# Mutating a helical minibinder against a DUF2505 protein

The starting design was an 82-residue, three-helix minibinder that laid its first helix across a largely hydrophobic surface of a DUF2505 domain-containing protein from Nocardioidaceae. Its other two helices touched the target on either side. All structures here were computed, and every effect on binding is a prediction rather than a measurement.

Target: MVMSKKLSVDLAYDAPIAAVSRMLADATFREQVCDAQHALSKSVAITGSTVSIRYEQAVSGVPGFAKKFVGETIEVHQDEIWSSDFASGDLKLTLPGKPGSLSGTARLAENGTGTVETVTLTATVNVPLVSGKLEDLILSIFKKALEKEHEVGTRWLAG

Starting binder: DAAGLSLATVLEQMAFIISVIVLYLRRAKDDNDDDDDDDEEEEEEELEELKEIFEDFFDYYSERFGDDKFFKAFKKFYKKLQ

The two are predicted to dock like this:
Amino acid sequence: MVMSKKLSVDLAYDAPIAAVSRMLADATFREQVCDAQHALSKSVAITGSTVSIRYEQAVSGVPGFAKKFVGETIEVHQDEIWSSDFASGDLKLTLPGKPGSLSGTARLAENGTGTVETVTLTATVNVPLVSGKLEDLILSIFKKALEKEHEVGTRWLAG
Amino acid sequence: DAAGLSLATVLEQMAFIISVIVLYLRRAKDDNDDDDDDDEEEEEEELEELKEIFEDFFDYYSERFGDDKFFKAFKKFYKKLQ
């Protein structure tokens, strides 16, 4: 039986929707978000309205033999397909070869003179007995990642 | 719960669980910390929840694979997370 869990997050920016869309379409912004997460490596490719991000996170804080199971790094793949104006998109995050994924949508909407980005996420894990708990953890991980993106985005738009 | 999973599949699931835990612990730190008093208590509570996930997973498979050499080694690893 496959289980999934959902989460929705609103990110408010004090900037017009066109500025937020241009930010999301800017590879330098995306690289700064990876840097804010202290990625060991990053690769961002934006072609038209398709975004492809690959980054690695260090495996630390665990005993050395745990690294023999998972390796020295954890590779994350993030793929997004947006409308041509970058105001609406679908996204998917995976760990290559691992039995789980995170998918979602992002939508920008005007709110007065500002913009709200609403991100809806669905985590799906196919691991018996613990899938719901792992899905909760995955949603918490990516909610924190969106908070970091919001911090970077707020500075980007102010500057 | 359909099927007899191969040992290779169970190892991949264990690696996924450990990867999620590593990412979760790393995100909770925010990286720069300065001083981490509240973070230490929150980390210990989170670690207890993660141990419960390992225990549920391990209990499910321990009866299936028995006292295999692999599961004995995994149990030693799990105890070192204490």

Along helix 1, binder Phe16, Val20, Leu23 and Tyr24 met a surface that included target Leu95, Leu134, Leu137 and Ile141. Helix 2 ran beside the target's Val127–Val130 loop, and helix 3 rested on target Phe65 and Phe69.

## Round 1: Val20→Ala, Asp31→Glu, Tyr61→Phe

Binder Val20 sat against target Leu134, Leu137 and Ile138, while Asp31 and Tyr61 grazed target Lys148 and Pro128, respectively. The variant ranked far lower than the start and could not be placed reliably. Shrinking Val20 may have left a cavity, though no mutation was tested alone.

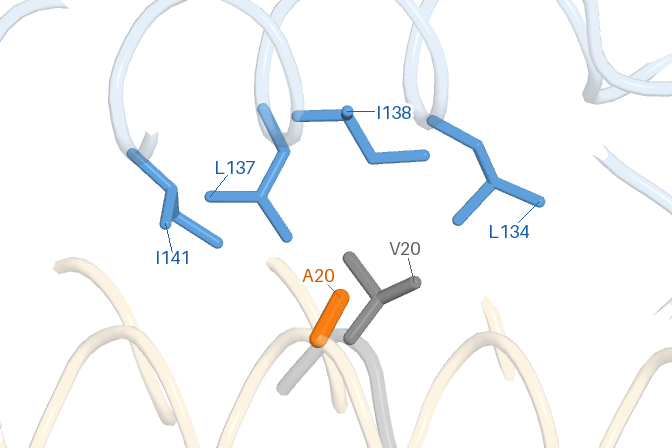
Val20→Ala, with the old side chain gray, the new one orange, and target Leu134, Leu137, Ile138 and Ile141 blue. Here and below, any dashes link polar atoms that lie close in one sampled model; the text goes by what most predictions agree on, which may be fewer bonds.

## Round 2: Tyr24→Met, Asp31→Glu, Phe77→Leu

Binder Tyr24 covered target Leu137, Ser140 and Ile141, Asp31 lay near target Lys148, and Phe77 met target Phe65 and Ala66. Predicted affinity fell sharply. No dependable pose emerged, perhaps because two aromatic rings left the interface together.

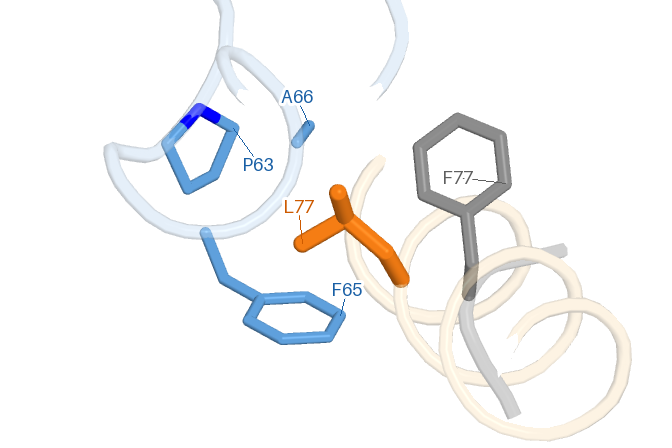
Phe77→Leu beside target Pro63, Phe65 and Ala66.

## Round 3: Phe16→Asn, Ile18→Met, Leu23→Met

Binder Phe16 nestled among target Leu95, Pro99, Val127 and their neighbours. Ile18 touched target Phe69 and Val70, and Leu23 reached target Gln57, Ile74, Leu95 and Ile141. This design was predicted to bind far worse, and its placement was uncertain. A small polar amide in the ring's greasy site was a plausible cause.

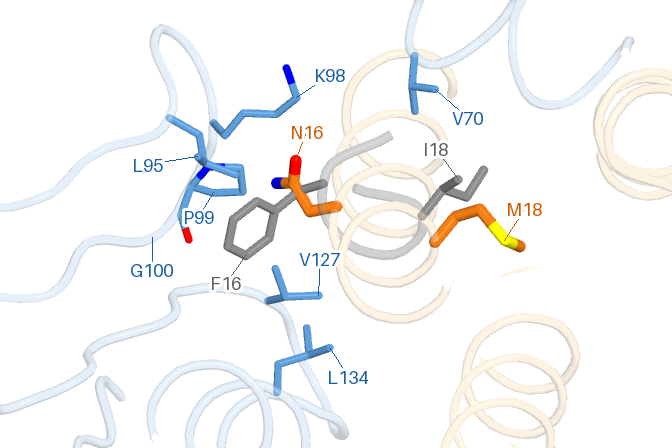
Phe16→Asn and Ile18→Met, laid onto the earlier pose, near target Val70, Leu95, Pro99 and Val127.

## Round 4: Asp56→Glu

On helix 2, binder Asp56 formed a salt bridge with target Lys133. The modelled interaction got much stronger, and this became the running best. Glu56 kept the bridge and also reached target Val130, suggesting that the extra methylene allowed charge pairing and nonpolar packing at once.

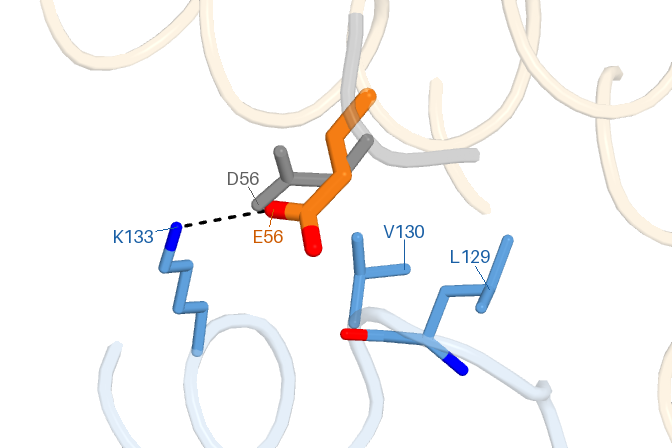
Asp56→Glu with target Leu129, Val130 and Lys133.

## Round 5: Phe16→Val, Arg27→Trp, Phe57→Leu

Binder Phe16 filled the site around target Pro99, Arg27 lay along target Ser140 and Lys144, and Phe57 touched target Val127 and Val130. The combination ranked far below the running best, with no trustworthy pose. Either the smaller replacements for the rings or the bulky tryptophan could have spoiled the fit.

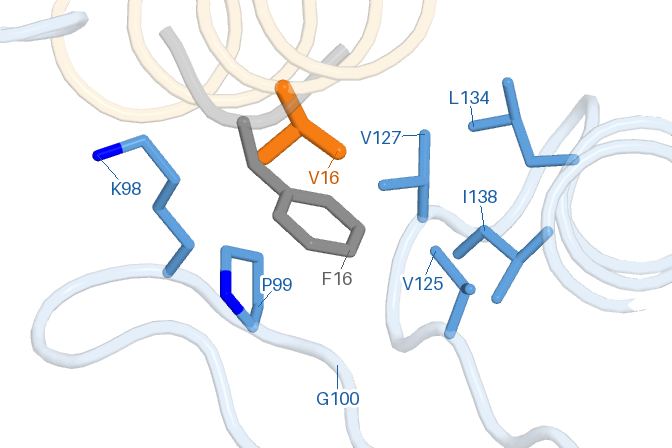
Phe16→Val among target Pro99, Val125, Val127 and Leu134.

## Round 6: Met14→Val

Binder Met14, on helix 1, leaned on target Phe69. Predicted affinity dropped steeply. Valine still touched that ring, but binder Phe70 no longer did, and Glu56 lost target Val130. A short, β-branched residue, less suited to a helix, may have shifted the surrounding packing.

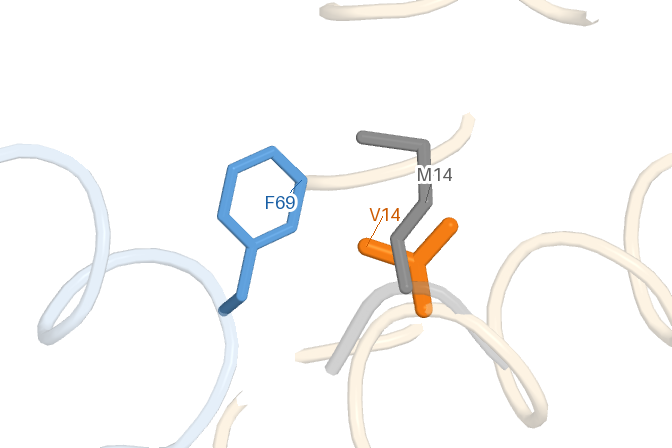
Met14→Val next to target Phe69.

## Round 7: Ile17→Val, Ser19→Gly, Lys29→Gly

Binder Ile17 contacted target Val127 and Leu134, Ser19 met target Ile74, and Lys29 brushed target Ser60. The modelled interaction became much weaker. Val17 retained only target Leu134, and neither glycine made a firm contact. Two glycines probably also loosened helix 1.

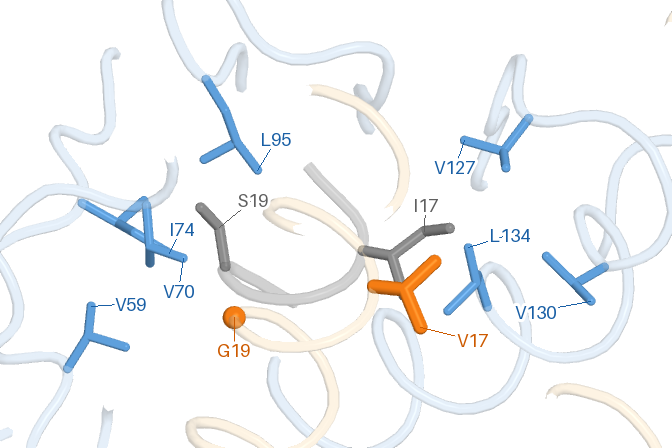
Ile17→Val and Ser19→Gly with target Ile74, Val127 and Leu134.

## Round 8: Leu11→Gly

Binder Leu11 rested against target Phe69. The mutant was predicted to bind much worse. Glycine made no lasting contact, and binder Phe74 lost target Phe65. The likely costs were less hydrophobic cover for these target rings and a floppier first helix.

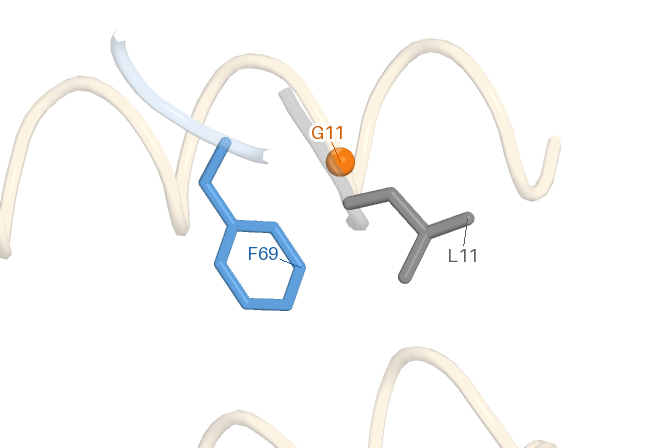
Leu11→Gly beside target Phe69.

## Round 9: Arg27→Ile

Late in helix 1, binder Arg27 stretched along target Ser140 and Lys144. With isoleucine there, the design ranked far lower. The new side chain met target Ile141 and Ala145 instead, while binder Leu23 lost Ile141. This partly polar edge may prefer a long, flexible side chain to a branched hydrophobe.

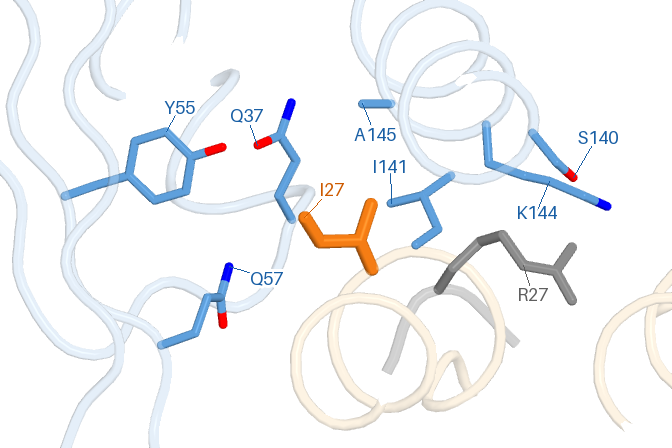
Arg27→Ile near target Ser140, Ile141, Lys144 and Ala145.

## Round 10: Ile17→Tyr, Val20→Ser, Asp30→Leu

Binder Ile17 and Val20 shared the patch around target Leu134, while Asp30 touched target His38 and hydrogen-bonded through its backbone to target Lys148. Predicted affinity fell a long way, and the binder had no convincing placement. Crowding at position 17 and a buried hydroxyl at 20 were both possible explanations.

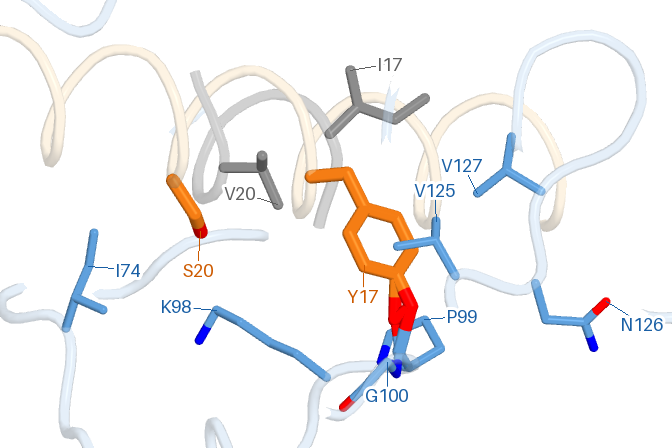
Ile17→Tyr and Val20→Ser with target Ile74, Pro99, Val125 and Val127.

## Round 11: Glu56→Lys

Binder Glu56 paired with target Lys133 and lay against target Val130. The modelled interaction got weaker. Lysine only skimmed target Leu129 and Val130, and the salt bridge was gone, consistent with like charges avoiding each other.

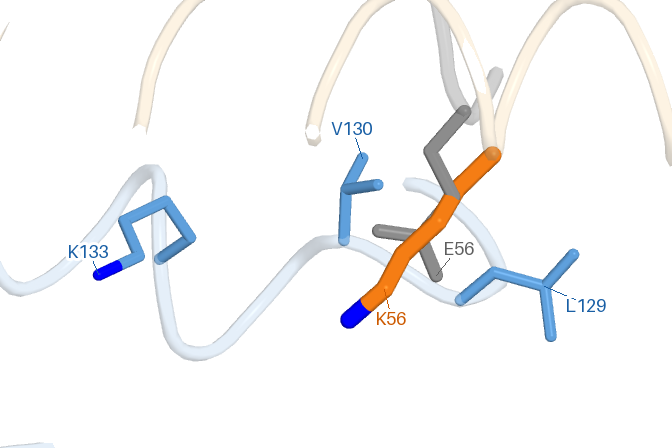
Glu56→Lys beside target Leu129, Val130 and Lys133.

## Round 12: Ala2→Pro, Ser19→Ile, Lys76→Arg

Binder Ala2, in the opening loop, grazed target Pro128, Ser19 touched target Ile74, and Lys76 on helix 3 had no regular partner. This variant was predicted to bind better, and all three mutations joined Glu56 in the running best.

Pro2 settled against target Pro128 and Leu129, Ile19 spanned target Val59, Val70 and Ile74, and Arg76 stayed free. Binder Arg26 gained a hydrogen bond to target Ser60, although Phe16 lost some packing. Added nonpolar burial at positions 2 and 19 probably helped, but their contributions could not be separated.

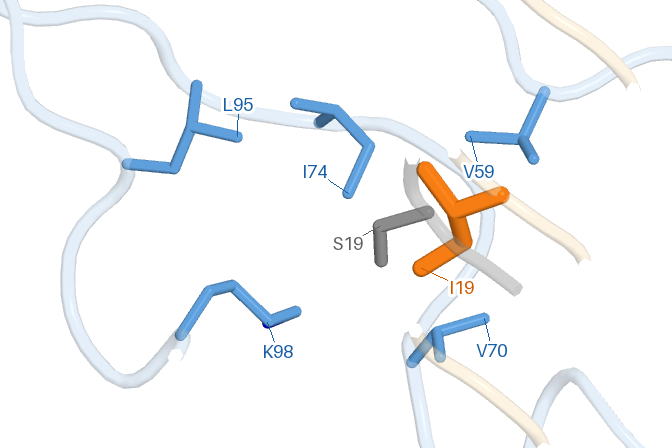
Ser19→Ile among target Val59, Val70 and Ile74.

## Round 13: Leu5→Met, Val22→Ala, Glu46→Asn

Binder Leu5 met target Pro128, Val22 met target Val62, and Glu46 lay off the interface. The result ranked far lower than the new running best. Met5 kept its contact and Asn46 made none, but Ala22 fell short of target Val62, making that truncation the likeliest cause.

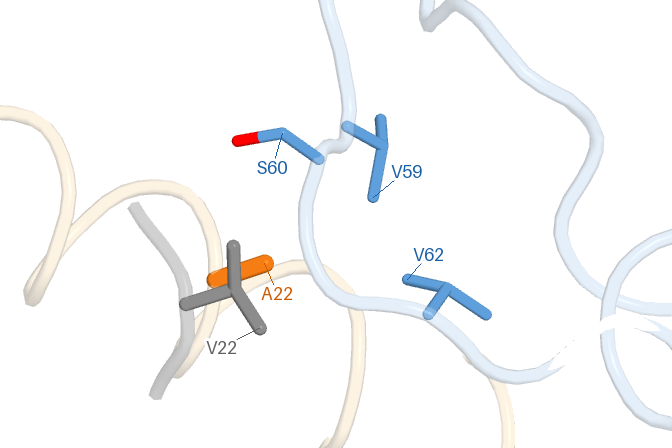
Val22→Ala near target Val59, Ser60 and Val62.

## Round 14: Glu49→Leu

Binder Glu49, on helix 2, had no persistent contact with the target. Predicted affinity was essentially unchanged. Leucine found no partner either, which probably explained the indifference, despite a new salt bridge between binder Asp31 and target Lys148.

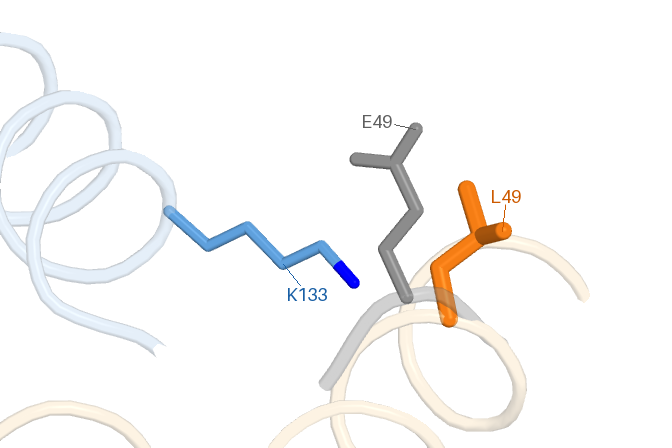
Glu49→Leu with target Lys133.

## Round 15: Gln13→Ala

Binder Gln13, on helix 1, hydrogen-bonded to the backbone of target Asn126 and touched target Val127. The mutant ranked about level and was not kept. Alanine preserved the Val127 contact without the hydrogen bond, suggesting that the bond added little.

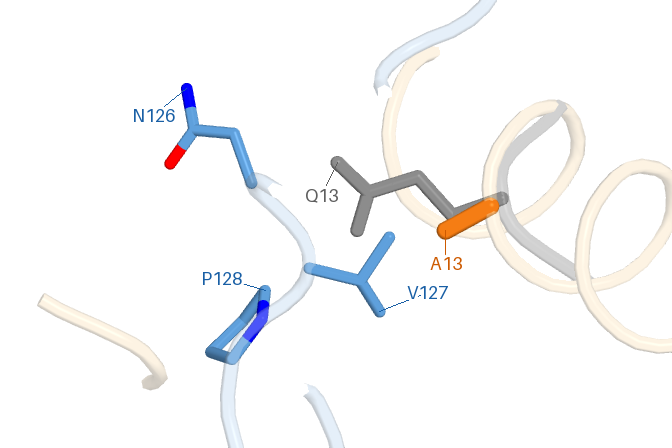
Gln13→Ala beside target Asn126, Val127 and Pro128.

## Round 16: Gln13→Ser

The running best still had Gln13 against target Asn126 and Val127. With serine, the modelled interaction stayed about as strong, and glutamine was again retained. Serine also touched only Val127, supporting the idea that a small side chain sufficed here.

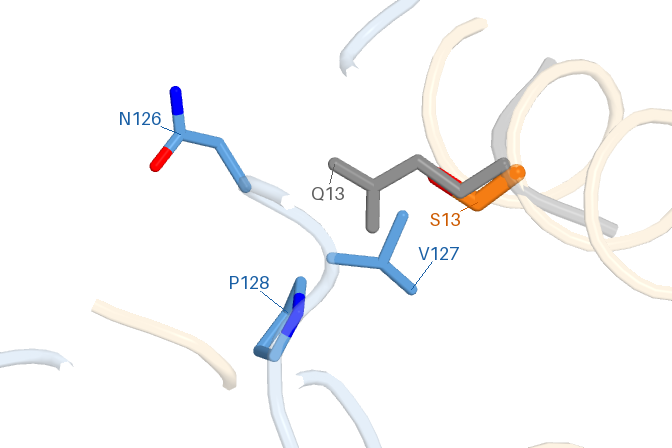
Gln13→Ser beside target Asn126, Val127 and Pro128.

## The final design and what the target wants

The best design came from round 12. It carried Ala2→Pro, Ser19→Ile, Asp56→Glu and Lys76→Arg, ranked far higher than the start, and had a confidently predicted interface.

Final binder: DPAGLSLATVLEQMAFIIIVIVLYLRRAKDDNDDDDDDDEEEEEEELEELKEIFEEFFDYYSERFGDDKFFKAFKRFYKKLQ

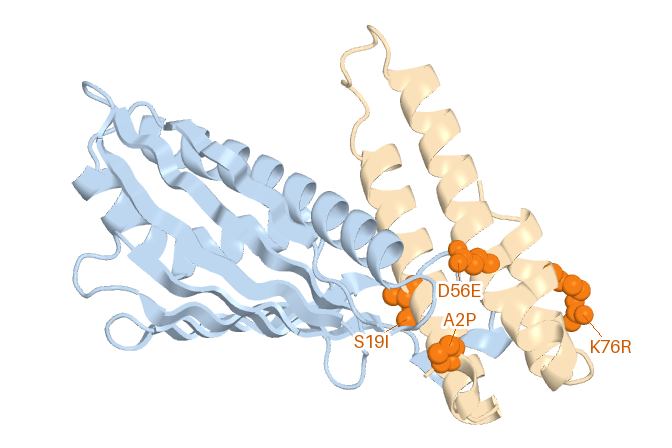
The final complex, with the target pale blue, the binder pale orange, and side chains changed from the start as orange spheres.

The predictions favor a well-filled hydrophobic face on binder helix 1. Single mutations supported Leu11 and Met14 near target Phe69. The case for aromatic Phe16 and Tyr24 and aliphatic Ile17, Ile19, Val20, Val22 and Leu23 rests on contacts and combined mutations, as does that for Pro2, Phe57 and Phe77 on the flanks.

At the polar edges, they favor arginine over isoleucine at binder position 27, and glutamate over aspartate or lysine at 56. Glu56 still touched target Val130 in the final model but no longer showed the salt bridge, so its reach may matter alongside its charge. Positions 13 and 49 tolerated the replacements tried. The models argue against glycine in helix 1, smaller or polar residues at its hydrophobic contacts, and a positive charge facing target Lys133.